# Reshaping a nanobody interface with Shufflon protein B

The target is Shufflon protein B from Enterobacteriaceae, possibly a single domain of it.

Target sequence: MATAQATGWRFPGATATCPTGKRVTGGGGICTSRTGYIWLTRSFPSANNSWSAACDTTEDQNGSITVYAICQ

Starting nanobody, numbered sequentially along the chain: QVQLQESGGGLVQPGSSLRLSCAASGFTFSDYYMHWVRQAPGKGPEWVSIINDEGDLINYATSVKGRFSISRDNPSKTLYLQMNSLRPEDSAVYYCARTDPFESYSYDEILFKYRGQGTQVTVSS

Predicted starting complex, target first:
């Protein structure tokens, strides 16, 4: 399993990429923030070997995203 | 080369309306989130609004909510900001900016990433 983690203002996003020679077979994302008012708005296989996701919050705050790619 | 060109600014009286445009080229416009940011003389830049790549997720800074409206036309690669009920505190250079949906940016990075030359809006009594 590959992961990518990032922090950004209101609209964090990230892409997790499988190791060379493996393909993505599933994935997901987790959005977190200080207030909990943050939502996963996109989550999908963005390439044969990658999963991408994005968060949104209506609060003036930073949020964090962790993206998971299940690789085979 | 990424290019953003803002236009439509001017000198107006309080209570007036203006429509700003941002022409984009050098990238696939429909793949990116777009923002408006502004900078008044002697102040740091301020984020104004976002619209996502499909145009169905929109947010505003509290100071402009209810008065400003962001929109985009992906076929013409153009971003818009309709500004109604303008106030002297809205006076600033307005910039459009793009962000990648699958990257993360600090507030300051959003204000400076891939923006144009700006268009001046002056609201004076």
């Amino acid at each position: 399993m590959a992961t990518a983690q990032a922090t950004g203002w209101r609209f964090p996003g990230a892409t997790a990429t499988c190791p060379t020679g493996k393909r993505v077979t599933g994935g997901g994302g987790i959005c977190t923030s200080r207030t909990g008012y943050i939502w996963l708005t996109r989550s999908f296989p963005s390439a044969n070997n990658s999963w991408s996701a994005a968060c949104d919050t209506t609060e003036d705050q930073n949020g964090s995203i962790t993206v998971y790619a299940i690789c085979q | 080369q990424v290019q953003l060109q803002e236009s439509g600014g001017g000198l107006v009286q309080p209570g007036s309306s203006l429509r700003l445009s941002c022409a984009a080229s050098g990238f696939t416009f429909s793949d990116y989130y777009m923002h408006w940011v502004r900078q008044a003389p002697g102040k740091g830049p301020e984020w104004v609004s976002i619209i996502n790549d499909e145009g169905d997720l929109i947010n505003y800074a509290t100071s402009v909510k209810g008065r400003f409206s962001i929109s985009r036309d992906n076929p013409s690669k153009t971003l818009y900001l309709q500004m109604n009920s303008l106030r002297p505190e809205d006076s600033a250079v307005y910039y459009c900016a793009r962000t990648d949906p699958f990257e993360s940016y600090s507030y300051d990075e959003i204000l400076f990433k891939y923006r144009g030359q700006g268009t001046q809006v002056t609201v004076s009594s």

All structures and binding effects here are model predictions, and experiments might show otherwise.

## The binder's CDR3 loop

The first mutant has aspartate in place of Asn59 in CDR2 and arginine in place of Tyr105 in CDR3. In the starting design, our first reference, Asn59 rests against target Arg10, and Tyr105 shares a backbone hydrogen bond with target Trp9. The predicted verdict on the pair is greatly reduced binding. The mutant cannot be placed reliably on the target, so neither replacement can be singled out.

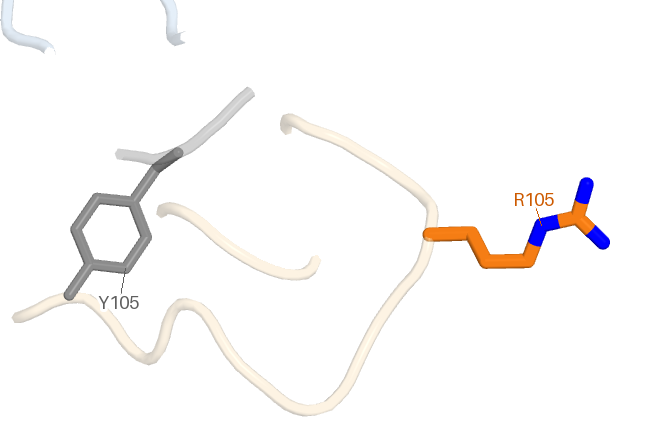
Arginine in place of Tyr105, laid onto the earlier pose, with the old side chain gray and the new one orange; target residues, blue elsewhere, are too distant to appear. The close-ups each come from a single predicted structure, whose polar contacts are dashed; the text goes by what most predictions agree on, which may be fewer bonds.

Next come isoleucine in place of Leu111 and glutamate in place of Phe112, two CDR3 residues without steady target contact. After these replacements, the modelled complex holds about as well as before, and the reference stays. Neither new residue engages the target, which probably explains the tolerance.

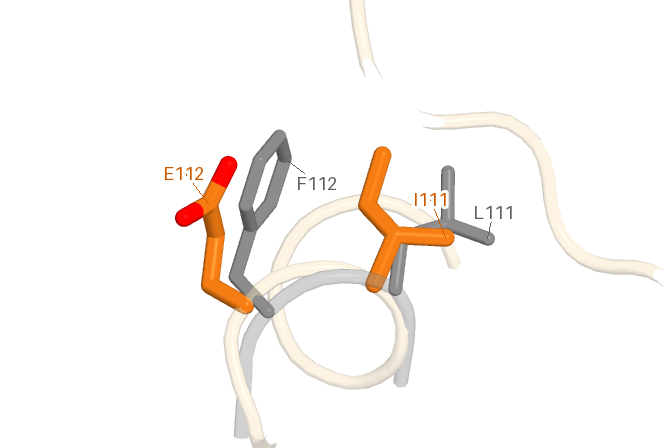
Isoleucine in place of Leu111 and glutamate in place of Phe112, with no target residue near enough to draw.

Alanine in place of Ser104 is paired with lysine in place of Tyr107. Ser104 touches target Pro12 and hydrogen-bonds to the backbone of target Gly13, while Tyr107 lies against target Trp9. With this pair, predicted binding comes out stronger, and the mutant becomes the reference. Ala104 keeps the Pro12 contact but gives up the hydrogen bond. Lys107 still lies against Trp9 and adds a salt bridge to target Asp60. Lysine's hydrocarbon stem and charged tip plausibly suit these neighbours, though this mutant alone cannot apportion the credit.

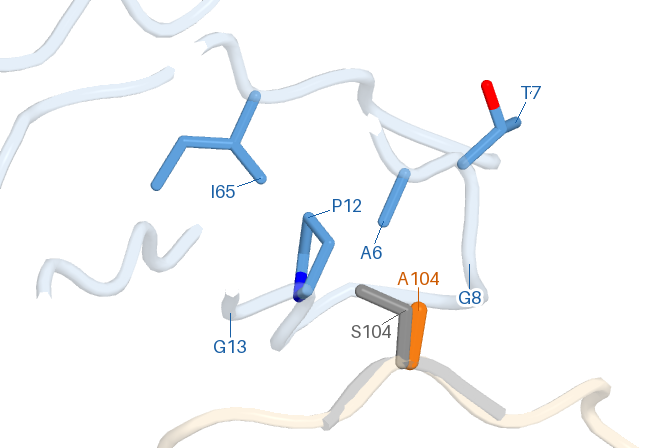
Alanine in place of Ser104, among target residues including Ala6, Thr7, Pro12 and Gly13.

## CDR1 and the backbone contacts of CDR3

Leucine in place of Tyr33 alters a CDR1 residue that only grazes target Thr41, Arg42 and Ala54. Computed binding remains comparable, and the replacement is not kept. Leu33 merely brushes target Phe11, so neither side chain seems to contribute much.

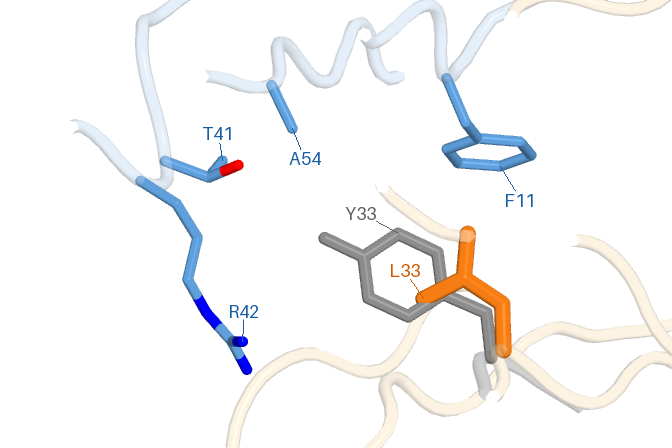
Leucine in place of Tyr33, with target Phe11, Thr41, Arg42 and Ala54.

Arginine in place of Glu103 reverses the charge of a residue whose backbone hydrogen-bonds to that of target Gly13. The verdict is essentially unchanged predicted binding, and the reference stands. The bond survives, as suits a contact that needs no particular side chain. Nearby, binder Phe102 trades its backbone bond with target Ala14 for simple packing, and binder Ala104 reaches target Ala6 and Thr7.

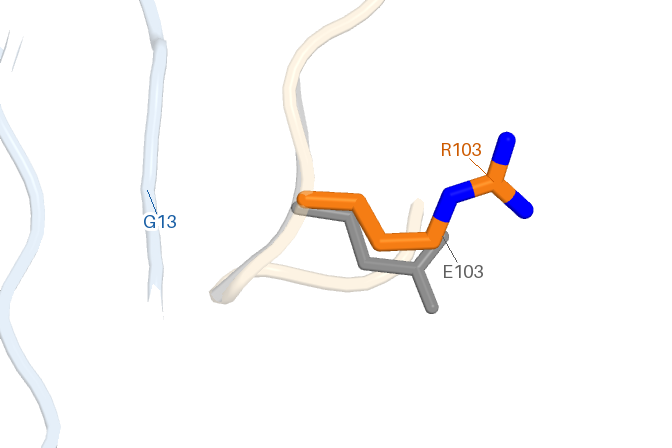
Arginine in place of Glu103, beside target Gly13.

Leucine in place of Tyr105 comes with threonine in place of Ser106. Tyr105 makes its backbone bond with target Trp9, which Ser106 only skims. Owing to these replacements, the modelled complex weakens greatly. Both contacts persist, but binder Phe102 loses target Arg42 and binder Leu57 loses target Asp56. Removing the aromatic ring or adding a branched neighbour may shift how the loop sits, even with its backbone bond intact.

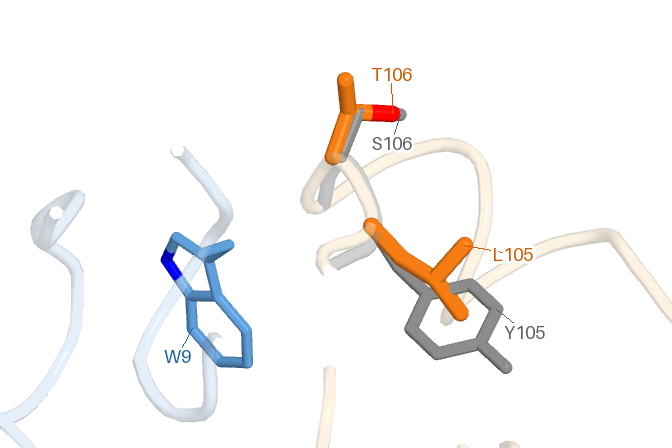
Leucine in place of Tyr105 and threonine in place of Ser106, beside target Trp9.

## Around target Asp56, Asp60 and Trp9

Arginine in place of Leu57 is now combined with arginine in place of Glu103. Leu57, in CDR2, leans on target Thr41 and Asp56, and Glu103 has its backbone bond with target Gly13. With both arginines, predicted binding comes out stronger, making this the new reference. Arg57 keeps the Thr41 contact and forms a salt bridge with target Asp56, while Arg103 preserves the backbone bond. Since Arg103 alone makes little difference, the gain probably comes from position 57, where a positive charge now meets the target's carboxylate.

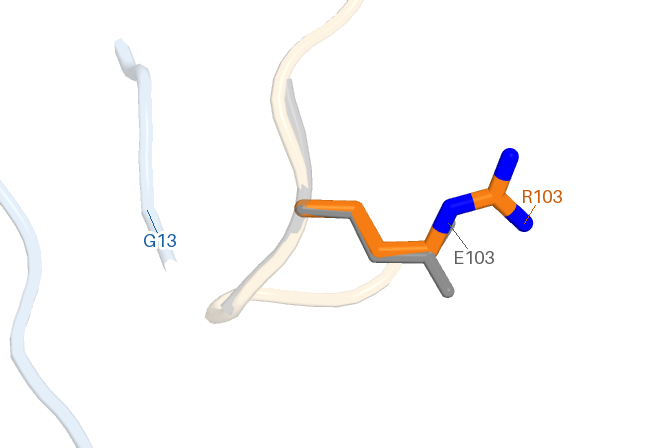
Arginine in place of Glu103, with target Gly13.

The next mutant has alanine in place of Arg57 and tyrosine in place of Lys107. The old residues form salt bridges with target Asp56 and Asp60, respectively. Predicted binding deteriorates sharply. Ala57 has no lasting hold on the target, and Tyr107 touches target Trp9 without bridging to Asp60. The lost contacts, the returning aromatic ring or both could be responsible.

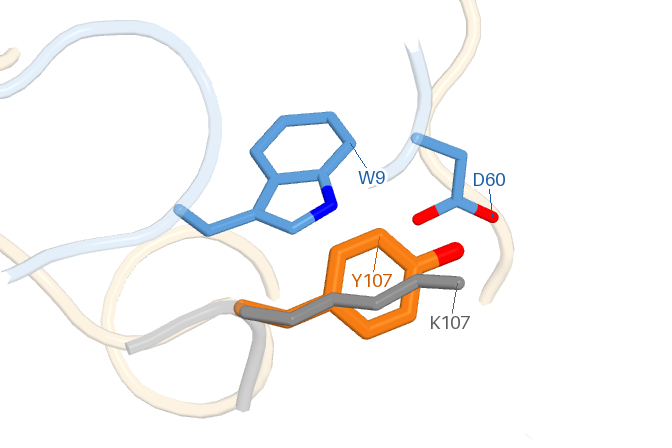
Tyrosine in place of Lys107, with target Trp9 and Asp60.

Phenylalanine in place of Lys107 changes only the residue spanning target Trp9 and Asp60. The computed verdict is much weaker binding. Phe107 retains contact with Trp9 but cannot form the salt bridge. Two things change at once even in this single replacement, since a charge disappears and a rigid ring arrives, and either might matter.

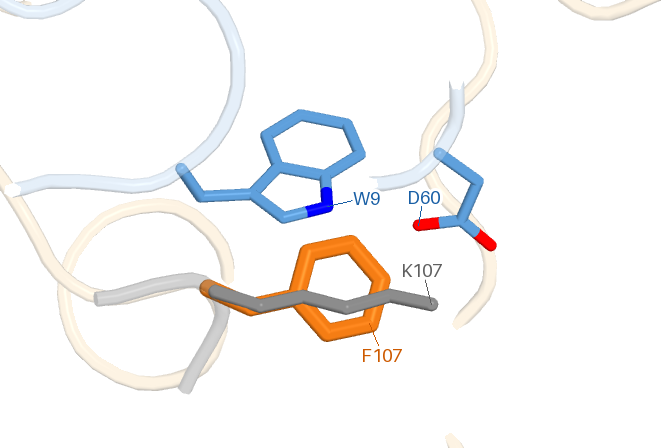
Phenylalanine in place of Lys107, with target Trp9 and Asp60.

Isoleucine in place of Ser106 accompanies leucine in place of Lys107. Ser106 lightly touches target Trp9, while Lys107 meets both that ring and target Asp60. Owing to the pair, the complex is predicted to weaken severely. No dependable binding pose emerges, so there are no contacts to explain the loss.

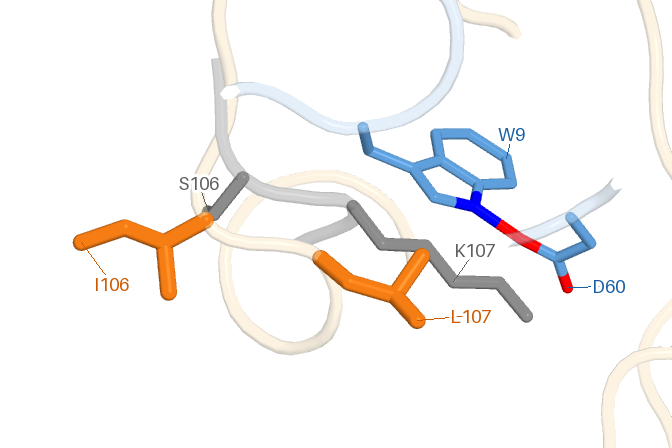
Isoleucine in place of Ser106 and leucine in place of Lys107, with target Trp9 and Asp60.

## CDR2 and its neighbours

Alanine in place of Asp53 is joined by isoleucine in place of Leu111. Asp53 forms a salt bridge with target Arg42, whereas Leu111 has no regular partner on the target. With these replacements, predicted binding comes out weaker than for the reference. Ala53 hardly reaches Arg42, and although binder Glu54 takes up a bridge to it, this apparently does not compensate. Ile111 still makes no steady contact and is tolerated in the earlier pairing, so losing the aspartate is the likelier cause.

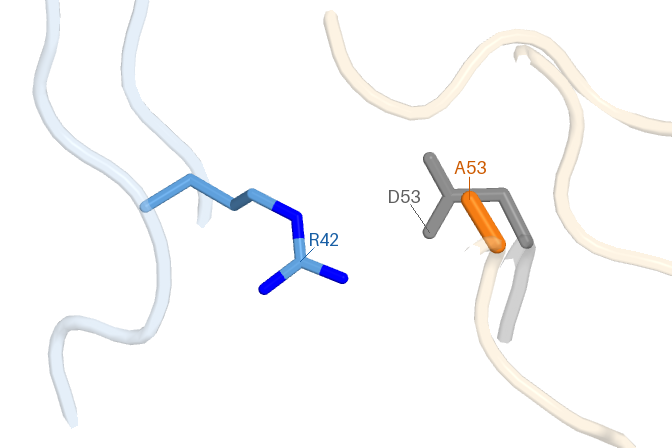
Alanine in place of Asp53, beside target Arg42.

Another mutant carries methionine in place of His35 and asparagine in place of Arg57. His35, in CDR1, just reaches target Phe11, and Arg57 engages target Thr41 and Asp56. Modelled binding deteriorates markedly. Met35 sits more firmly against Phe11, but Asn57 keeps neither of arginine's contacts. As with alanine there, a short neutral residue at 57 may be costly, although methionine could share the blame.

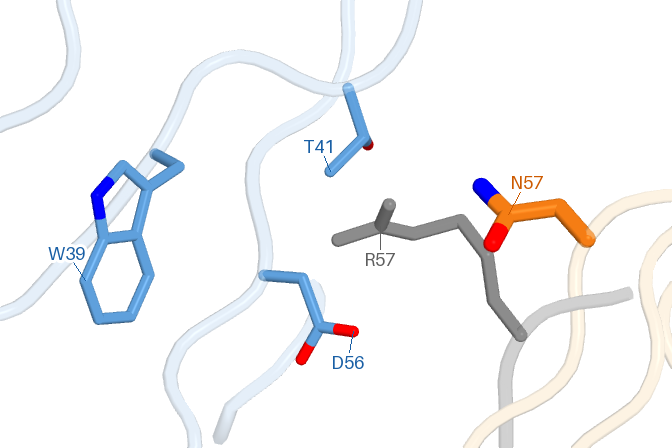
Asparagine in place of Arg57, with target Trp39, Thr41 and Asp56.

## The side chains of CDR3

Serine in place of Ala104 restores the starting residue where alanine nestles against target Ala6, Thr7 and Pro12. The predicted verdict is about equal binding, so alanine stays. Ser104 keeps Pro12 and exchanges the other contacts for hydrogen bonding to the backbone of target Gly13. Both small residues appear to serve, which suggests that the earlier gain from Ala104 with Lys107 owes more to position 107.

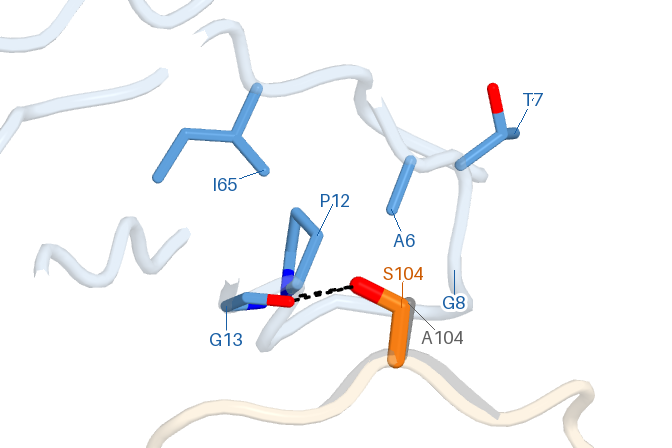
Serine in place of Ala104, among target residues including Ala6, Thr7, Pro12 and Gly13.

Leucine in place of Lys107 now appears alone, at the contact with target Trp9 and Asp60. After this replacement, the modelled complex is about as stable as before, and the reference keeps lysine. Leu107 rests on Trp9 with no salt bridge, so that bridge is evidently dispensable. Phenylalanine's poor showing more likely reflects an awkward fit for an aromatic ring. The result also points to Ile106 as the trouble in the earlier double mutant, at least alongside leucine.

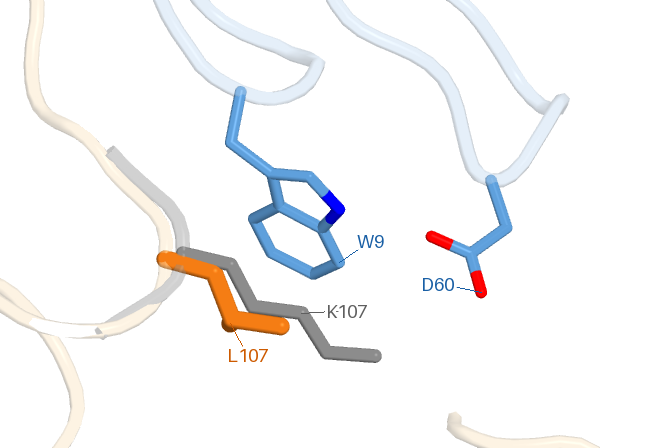
Leucine in place of Lys107, with target Trp9 and Asp60.

Leucine in place of Phe102 is paired with leucine in place of Ala104. Phe102 covers a patch formed by target Arg42, Phe44, Ser52, Ala53 and Ala54, while Ala104 meets target Ala6, Thr7 and Pro12. With the two leucines, predicted binding comes out far weaker than for the reference. The mutant's position on the target is uncertain. Leucine may cover too little surface at 102 or crowd the space at 104, but these possibilities cannot be separated.

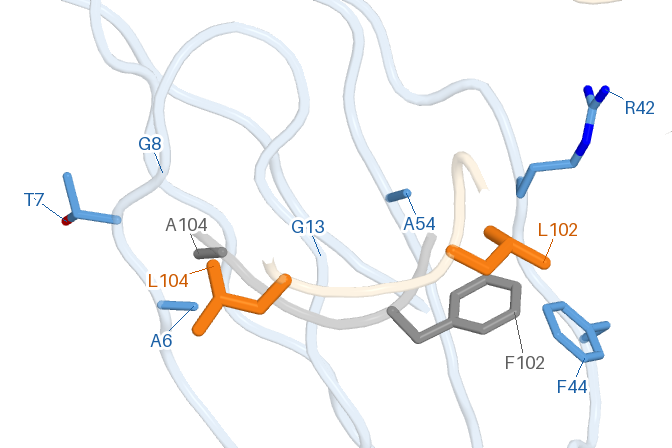
Leucines in place of Phe102 and Ala104, with target residues including Ala6, Thr7, Arg42, Phe44 and Ala54.

## Around target Thr41

Tyrosine in place of Arg57 comes with histidine in place of Tyr105. Arg57 touches target Thr41 and bridges to target Asp56, and Tyr105 bonds to the backbone of target Trp9. Computed binding deteriorates steeply. Tyr57 touches both of arginine's partners, with a hydrogen bond replacing the salt bridge, and His105 keeps the backbone bond. Binder Phe102, however, loses target Arg42, Ala53 and Ala54. The mutant containing Leu105 also loosens Phe102, hinting that Tyr105 helps position the loop, though the lost charge at 57 may count too.

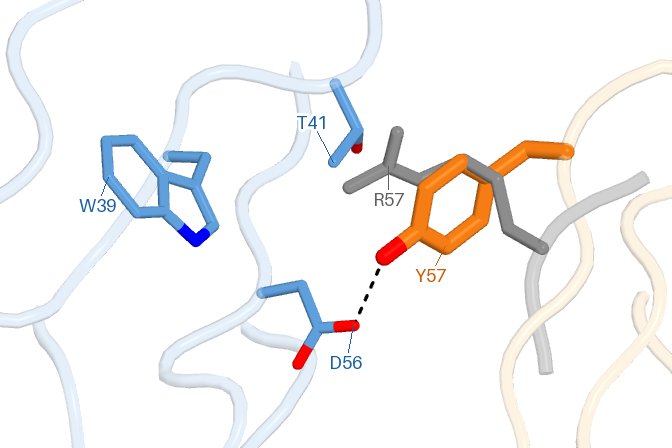
Tyrosine in place of Arg57, with target Trp39, Thr41 and Asp56.

Tyrosine in place of Asn52 enlarges a CDR2 residue that has no steady contact with the target. Owing to this replacement, the complex is predicted to strengthen, and the mutant becomes the reference. Tyr52 lies against target Thr41 and Arg42 and hydrogen-bonds to target Thr41 and Asp56. Binder His35 also settles against target Phe11, and binder Asn59 gains a hydrogen bond to target Asp56. Tyrosine probably spans a gap that asparagine cannot, offering both a ring for packing and a hydroxyl for polar partners.

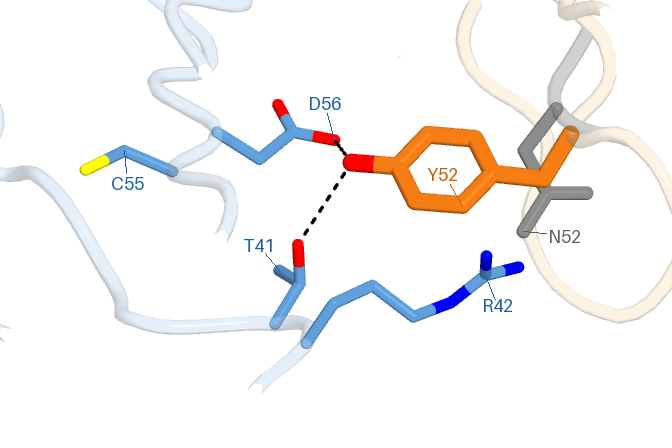
Tyrosine in place of Asn52, with target Thr41, Arg42, Cys55 and Asp56.

## The whole interface

The best design overall carries Tyr52, Arg57, Arg103, Ala104 and Lys107. It is predicted to bind far better than the starting nanobody, and its interface is modelled with confidence.

Final sequence: QVQLQESGGGLVQPGSSLRLSCAASGFTFSDYYMHWVRQAPGKGPEWVSIIYDEGDRINYATSVKGRFSISRDNPSKTLYLQMNSLRPEDSAVYYCARTDPFRAYSKDEILFKYRGQGTQVTVSS

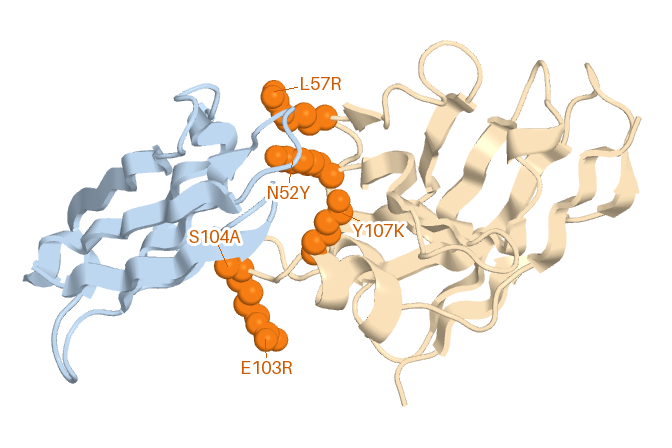
The final complex, with the target pale blue, the binder pale orange and the side chains that differ from the start as orange spheres.

In CDR2, the predictions favor a binder that complements the target's charges, with Asp53 facing target Arg42 and Arg57 facing target Asp56. Tyr52 reaches both of those target residues as well as Thr41, and the binder's own Asp56 also bridges to target Arg42. Binder Trp47, Ile50 and Ile110 provide hydrophobic cover for the stretch from target Trp9 to Phe11, although no mutant tests them.

In CDR3, the predictions favor keeping aromatic Phe102 on the patch around target Phe44, along with the backbone bonds from positions 103 and 105 to target Gly13 and Trp9. Position 103 accepts either glutamate or arginine, 104 suits a small alanine or serine, and 107 prefers a nonaromatic chain such as lysine or leucine against target Trp9.

The clearest thing to avoid is an aromatic ring at 107. The predictions also discourage shortening Arg57, removing the charge of Asp53, replacing Tyr105, putting a branched residue at 106, or placing leucines at both 102 and 104, though these cautions rest on mutants with paired replacements.